Engineer: What is the target?

Analyst: It is the ribonuclease E inhibitor RraB, from Betaproteobacteria. The site spans a helix, strands and loops. Every structure and effect here is a prediction, with no binding measurement behind it.

Engineer: The target sequence is: MQDTWPSDADGDVFRRLASDDFDFSMSHSIDFNVDFDSWPPSPDLVTVLKNQYPKLRVFEPRDGYRGYIQFVVDAKLTYELVMFVQSEVSALVRSYGGICESWGVMNK

The starting nanobody, numbered sequentially along its chain, is: QVQLQESGGGLVQAGGSLRLSCAASGRTFSIKSMGWFRQAPGKEREFVATISFRRGQTYYTDSVKGRFTISRDNAKNTVYLQMNSLKPDDTAVYYCAAHPSDIFIFYSEALYDYWGQGTQVTVSS

In silico complex, binder last:
Amino acid sequence: MQDTWPSDADGDVFRRLASDDFDFSMSHSIDFNVDFDSWPPSPDLVTVLKNQYPKLRVFEPRDGYRGYIQFVVDAKLTYELVMFVQSEVSALVRSYGGICESWGVMNK
Amino acid sequence: QVQLQESGGGLVQAGGSLRLSCAASGRTFSIKSMGWFRQAPGKEREFVATISFRRGQTYYTDSVKGRFTISRDNAKNTVYLQMNSLKPDDTAVYYCAAHPSDIFIFYSEALYDYWGQGTQVTVSS
Repeated sequence: MQDTWPSDADGDVFRRLASDDFDFSMSHSIDFNVDFDSWPPSPDLVTVLKNQYPKLRVFEPRDGYRGYIQFVVDAKLTYELVMFVQSEVSALVRSYGGICESWGVMNK
Repeated sequence: QVQLQESGGGLVQAGGSLRLSCAASGRTFSIKSMGWFRQAPGKEREFVATISFRRGQTYYTDSVKGRFTISRDNAKNTVYLQMNSLKPDDTAVYYCAAHPSDIFIFYSEALYDYWGQGTQVTVSS
């Protein structure tokens, strides 16, 4: 039994990707989502985020869906990277009613 | 715990349209995203489209972009796949799949916990 990742929700994703022959050795476009308890987020926050994560888009509320911010990190997918980015961005956005707790890779 | 039932498959001529439906029942409050996969004869099952319930984020495999649209009825636990400009290469069994979290959005079928039994789509030339 191989247990190379922690027993949390993110670690479970990595174990599942490993079982599906995901290529961890190559770079991927990793999407991170920032959700907010109210809309819109402060323009000052958006500016700070865009300075740190230049590949950033703001998605306005539409069709009954809440607005959110998405940014992209081009890197090898690692547990340490995902946890670092989510933690650092959440710390930055929390006082603005934001949280970064969603990520994904949609391109092989 | 969650049951998914696809419907709307059938035989259609190339260039035609079909709309697939996937109805979820059981502990449906736990479903946060749903998607469609397909499997042609002799091939591995492949990702087609997915939608996140919280944000309405949609993703499509390249070969269906511009032709297929995934959507959701907020009042029902039902997702749809509108399939336009169908090609013979779209012939497959189409599977609905669901995941209980909108925290992880992936093309990989390994991340989806619940699956339907599939509906056949056949596109004749």

How does it sit?

Analyst: Its CDR2 loop meets the target around Asn33, Asp35 and Tyr68. CDR3 runs along the target's Trp103 to Lys108 and reaches Val13, Arg16, Leu17 and Asp20.

Engineer: Each step changes binder residues in the best design so far and is compared with it. What about valine in place of Gly56, proline in place of Ile103 and serine in place of Tyr112?

Analyst: Predicted binding is much weaker, with no reliable pose. Ile103 pairs backbones with the target's Trp103, which proline, lacking an amide hydrogen, may hinder. Gly56 also gives a backbone hydrogen bond, to the target's Arg62, so the cause is unclear.

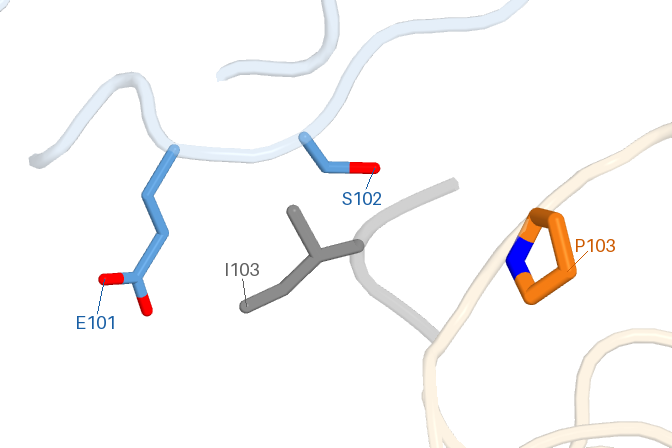
Proline in place of Ile103, laid onto the earlier pose by target Glu101 and Ser102, with the old side chain gray, the new orange and the target blue. Throughout, dashed lines are the polar contacts of just the one model drawn; the text follows the consensus of the predictions, so the two can differ.

Engineer: Phenylalanine in place of Ile103, leucine in place of Phe106 and aspartate in place of Ser108?

Analyst: These are expected to reduce affinity sharply. Phe103 keeps the backbone pairing, but Leu106 loses the old ring's hydrophobic contacts, including target Val13, Leu17 and Trp103. Asp108 probably repels the target's nearby Asp20.

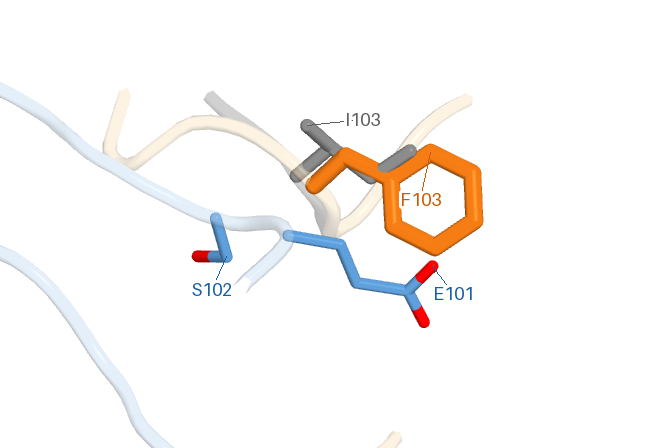
Phenylalanine in place of Ile103, with target Glu101 and Ser102.

Engineer: Valine in place of Ser52 and methionine in place of Tyr59?

Analyst: The pair is computed to be unfavorable. Tyr59 hydrogen-bonds to target Asp31 and Gln70 and rests against Met106, whereas methionine holds no lasting contact. Ser52 only grazes the target, so the tyrosine seems the likelier loss.

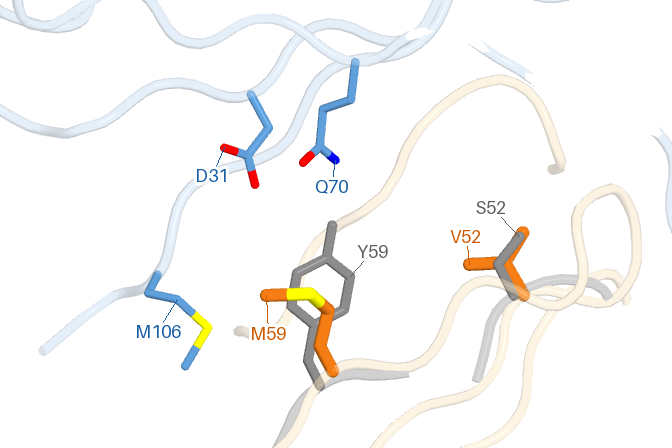
Methionine in place of Tyr59 and valine in place of Ser52, with target Asp31, Gln70 and Met106.

Engineer: Leucine in place of Phe104 and valine in place of Ile105?

Analyst: Predicted binding is essentially unchanged, so the starting design stays. Position 104 gives up packing on the target's helix and takes over from 105 the backbone pairing with target Trp103 and Val105. The new valine meets target Leu17, suggesting the loop slides by a residue.

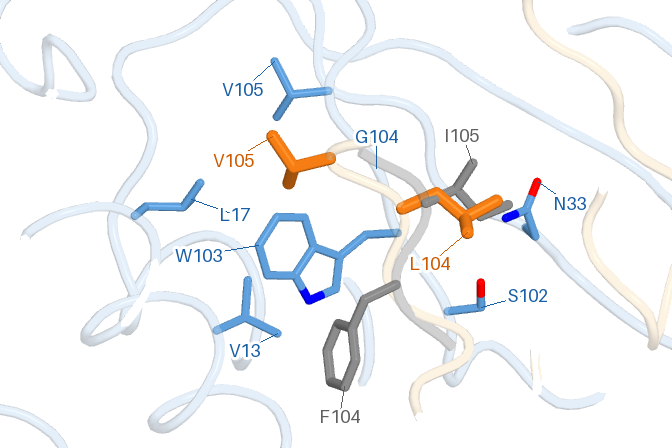
Leucine in place of Phe104 and valine in place of Ile105, with target Val13, Leu17 and Trp103 to Val105.

Engineer: Valine in place of both Ile105 and Ser108, with methionine in place of Leu111?

Analyst: This is expected to enhance affinity, and all three changes carry forward. The binder's Val105 lies against target Leu17 and Val105. Val108 trades a hydrogen bond to target Asp20 for packing on Asp20 and Leu17, while Met111 keeps leucine's partners. Better coverage of Leu17 may explain the gain, though no single change can be credited.

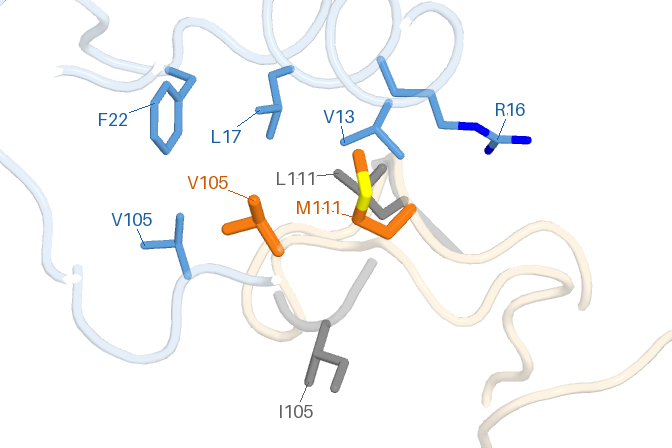
Valine in place of Ile105 and methionine in place of Leu111, the old binder laid onto the new pose, with target Val13, Arg16, Leu17 and Val105.

Engineer: Asparagine in place of Gly56 and tyrosine in place of Asp102?

Analyst: The result is computed to be highly unfavorable, and the pose is uncertain. Asp102 hydrogen-bonds to the target's Ser102, where a bulky ring may not fit. Gly56 could also matter, since glycine allows turns that other residues resist.

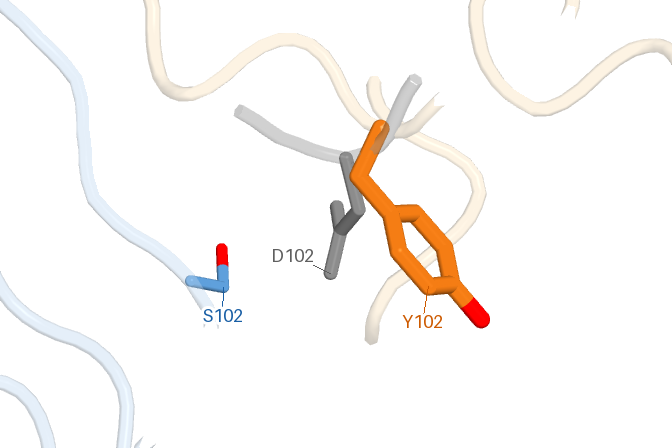
Tyrosine in place of Asp102, laid onto the earlier pose, with target Ser102.

Engineer: Tyrosine in place of Ile103 and methionine in place of Val105?

Analyst: Predicted binding is weaker. Tyr103 leaves target Val13 and hydrogen-bonds to Asp31 and Gln70, and Met105 broadens its packing. But the binder's Asp102 and Phe104 lose their bonds to target Ser102 and Trp103, so the larger side chains may displace the loop.

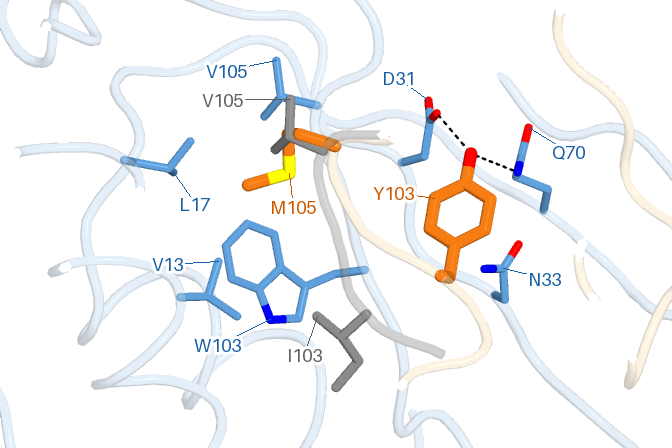
Tyrosine in place of Ile103 and methionine in place of Val105, the old binder laid onto the new pose, with target Val13, Leu17, Asp31 and Gln70.

Engineer: Glutamine in place of Gly56, arginine in place of Tyr112 and threonine in place of Asp113?

Analyst: Affinity is expected to fall steeply, and no dependable pose emerges. Threonine cannot keep Asp113's salt bridge to the target's Arg16, and Arg112 would add positive charge near it. Losing the glycine may contribute too.

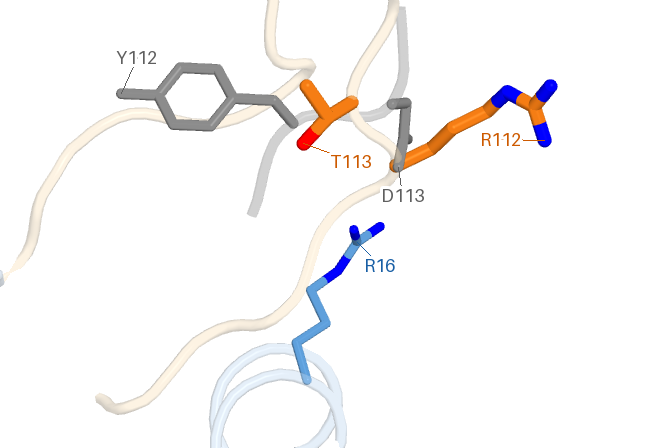
Arginine in place of Tyr112 and threonine in place of Asp113, laid onto the earlier pose, with target Arg16.

Engineer: Lysine in place of Arg55, tryptophan in place of Gln57 and glutamate in place of Ala110?

Analyst: Predicted binding is far weaker, without a trustworthy pose. Arg55 forms a salt bridge to target Asp35 and a hydrogen bond to Ser102, and Gln57 bonds to target Asn33. Lysine and tryptophan may not reproduce that network, while Glu110 could sit near the target's acidic Asp20.

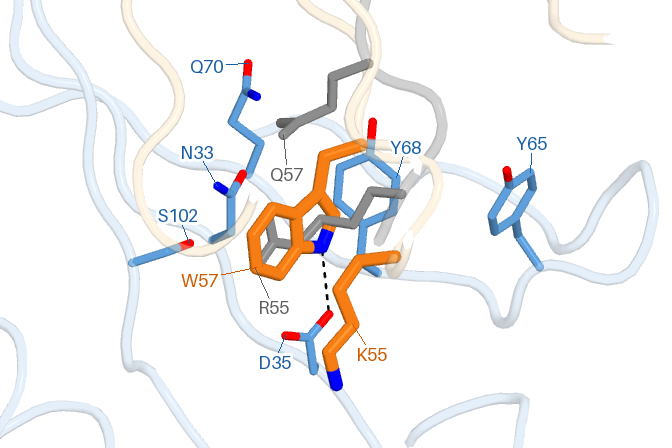
Lysine in place of Arg55 and tryptophan in place of Gln57, with target Asn33, Asp35, Tyr68 and Ser102.

Engineer: Tyrosine in place of Val105 and serine in place of Asp113?

Analyst: Together they are computed to be strongly unfavorable. The salt bridge to target Arg16 disappears. Tyr105 reaches target Phe22, but the binder's Val108 comes off target Leu17, perhaps crowded by the ring.

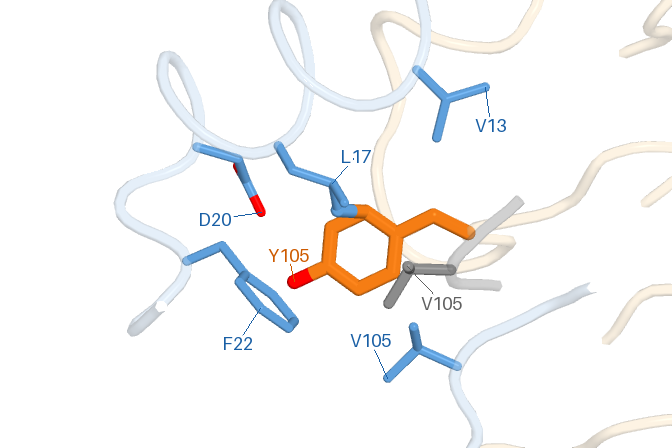
Tyrosine in place of Val105, with target Leu17, Phe22 and Val105.

Engineer: Valine in place of both Phe106 and Tyr107?

Analyst: That is expected to reduce affinity. Val106 finds target Val13 and Leu17, but Val107 lacks the tyrosine's contacts with target Asn107 and Lys108. The binder's Asp102 also lets go of target Ser102, suggesting a shifted loop.

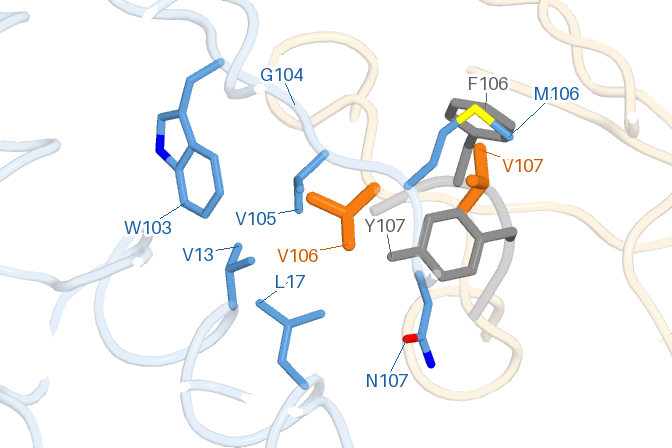
Valine in place of Phe106 and Tyr107, with target Val13, Leu17, Met106 and Asn107.

Engineer: Leucine in place of Phe104 and tyrosine in place of Phe106?

Analyst: The effect is computed to be neutral, and neither is kept. Leu104 extends the backbone pairing from target Trp103 to Val105, and Tyr106 keeps the ring's packing while bonding to the backbone of target Met106. Why these additions bring no gain is unclear.

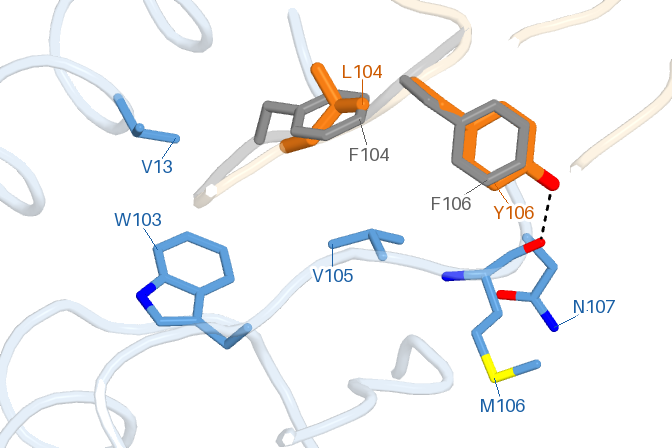
Leucine in place of Phe104 and tyrosine in place of Phe106, with target Trp103, Val105 and Met106.

Engineer: Proline in place of Phe104 and valine in place of Tyr107?

Analyst: Predicted binding is considerably weaker. Pro104 touches target Trp103 but loses the backbone pairing, probably because it cannot donate a hydrogen bond. Val107 drops the tyrosine's bond to target Asn107 and its contact with Lys108.

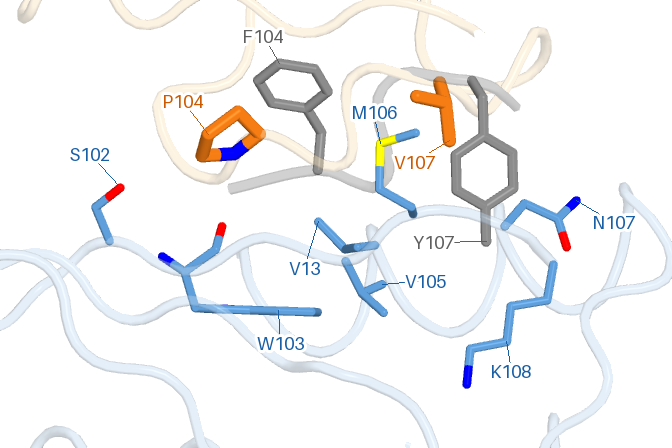
Proline in place of Phe104 and valine in place of Tyr107, with target Trp103, Asn107 and Lys108.

Engineer: Tryptophan in place of Val105, valine in place of Tyr107 and glutamate in place of Tyr112?

Analyst: A large loss of affinity is expected, with the pose unresolved. Tryptophan may be too big for the space by target Leu17, and valine too short to replace Tyr107 along the target's tail.

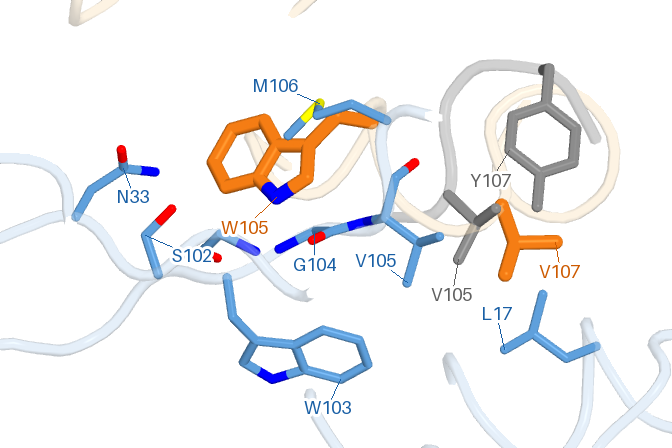
Tryptophan in place of Val105 and valine in place of Tyr107, laid onto the earlier pose, with target Leu17, Val105 and Met106.

Engineer: Leucine in place of Gly56, asparagine in place of Gln57 and tryptophan in place of Met111?

Analyst: These are computed to be very unfavorable, leaving no credible pose. The shorter Asn57 might miss target Asn33, and Trp111 might crowd target Val13, Arg16 and Leu17, where methionine fits. The glycine is again a suspect.

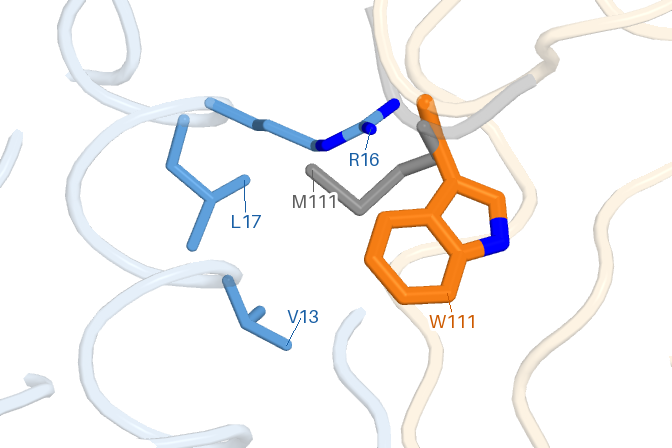
Tryptophan in place of Met111, with target Val13, Arg16 and Leu17.

Engineer: Serine in place of Val108, alanine in place of Glu109 and glycine in place of Ala110?

Analyst: Predicted binding weakens. Ser108 regains the hydrogen bond to target Asp20 but leaves Leu17. Gly110 keeps the backbone bond to target Arg16 without alanine's packing, and position 109 has no stable contact either way. Nonpolar contact seems worth more here than the hydrogen bond.

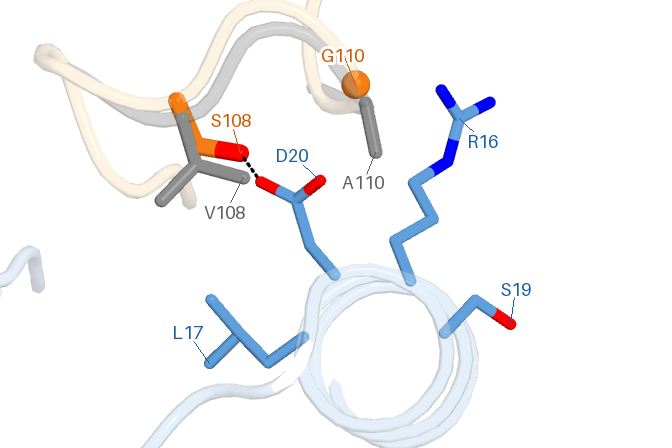
Serine in place of Val108 and glycine in place of Ala110, with target Arg16, Leu17 and Asp20.

Engineer: Aspartate in place of both Tyr59 and Phe106, with glutamine in place of Val105?

Analyst: They are expected to reduce affinity greatly, and no pose is convincing. The original residues cover target Leu17, Val105 and Met106, a greasy surface where burying polar or charged groups is probably costly.

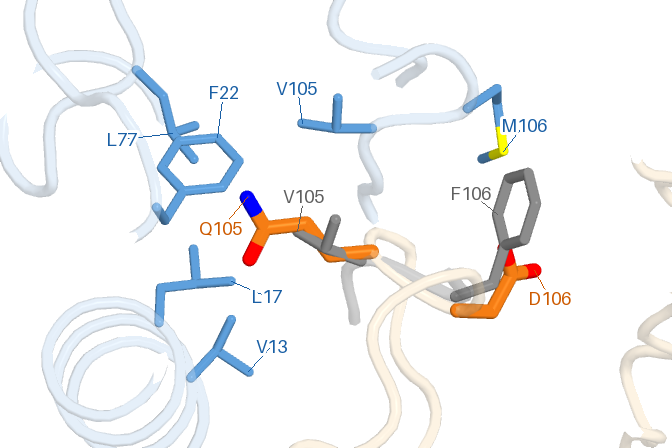
Glutamine in place of Val105 and aspartate in place of Phe106, laid onto the earlier pose, with target Leu17, Val105 and Met106.

Engineer: Isoleucine in place of Phe104 and proline in place of Phe106?

Analyst: The pair is computed to be favorable and becomes the best design so far. Ile104 pairs backbones with target Trp103 and Val105, Pro106 rests on target Met106, and the binder's Ile103 gains target Asp10. Leucine gives the same pairing without a gain, so isoleucine's preference for strands or proline's rigidity may be what helps.

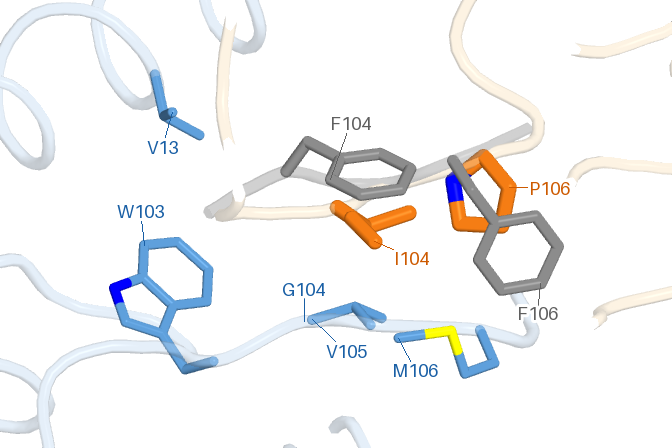
Isoleucine in place of Phe104 and proline in place of Phe106, with target Trp103, Val105 and Met106.

Engineer: Phenylalanine in place of Tyr59, valine in place of Ile103 and alanine in place of Asp113?

Analyst: Predicted binding is weaker. Phe59 still touches target Met106, but the shorter Val103 loses target Ala9 and Asp10, and Ala113 cannot form the salt bridge to target Arg16. Either loss could be responsible.

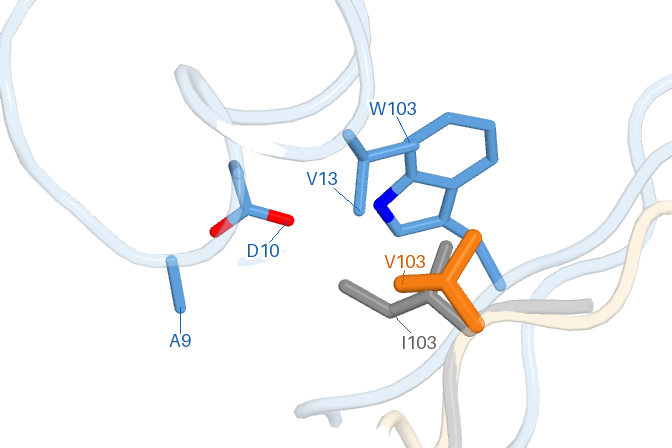
Valine in place of Ile103, with target Ala9, Asp10, Val13 and Trp103.

Engineer: Which design is best overall?

Analyst: The one carrying Ile104, Val105, Pro106, Val108 and Met111. Its predicted binding is far stronger than the starting design's, and its modelled interface is confident.

Its sequence is: QVQLQESGGGLVQAGGSLRLSCAASGRTFSIKSMGWFRQAPGKEREFVATISFRRGQTYYTDSVKGRFTISRDNAKNTVYLQMNSLKPDDTAVYYCAAHPSDIIVPYVEAMYDYWGQGTQVTVSS

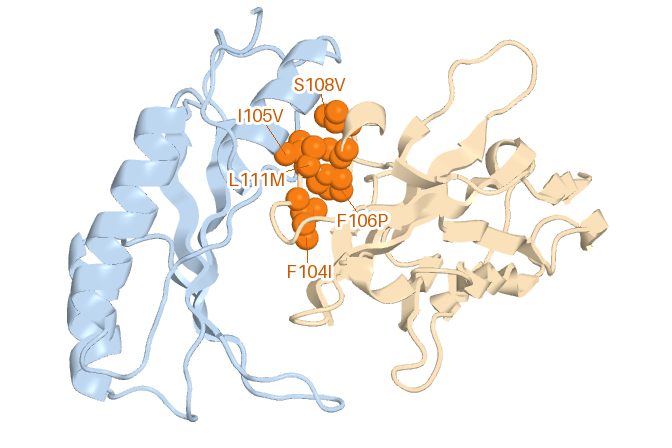
The final complex, target pale blue and binder pale orange, with side chains that differ from the start as orange spheres.

Engineer: What does this target want from a binder?

Analyst: The predictions favor a CDR3 that pairs backbones with target Trp103 and Val105 through Ile104, with Pro106 against target Met106. Modest nonpolar side chains at binder positions 103, 105, 108 and 111 cover the helix around target Val13 and Leu17. Tyr107 holds the target's tail, Asp102 bonds to target Ser102 and Asp113 pairs with target Arg16. In CDR2, they favor keeping Arg54 and Arg55 by target Asp35, along with Gly56, Gln57 and Tyr59.

They discourage proline at binder positions 103 and 104, bulky rings at 103 and 105, and negative charge beside target Asp20 or on the hydrophobic patch. Since the changes come in groups, each preference remains an inference.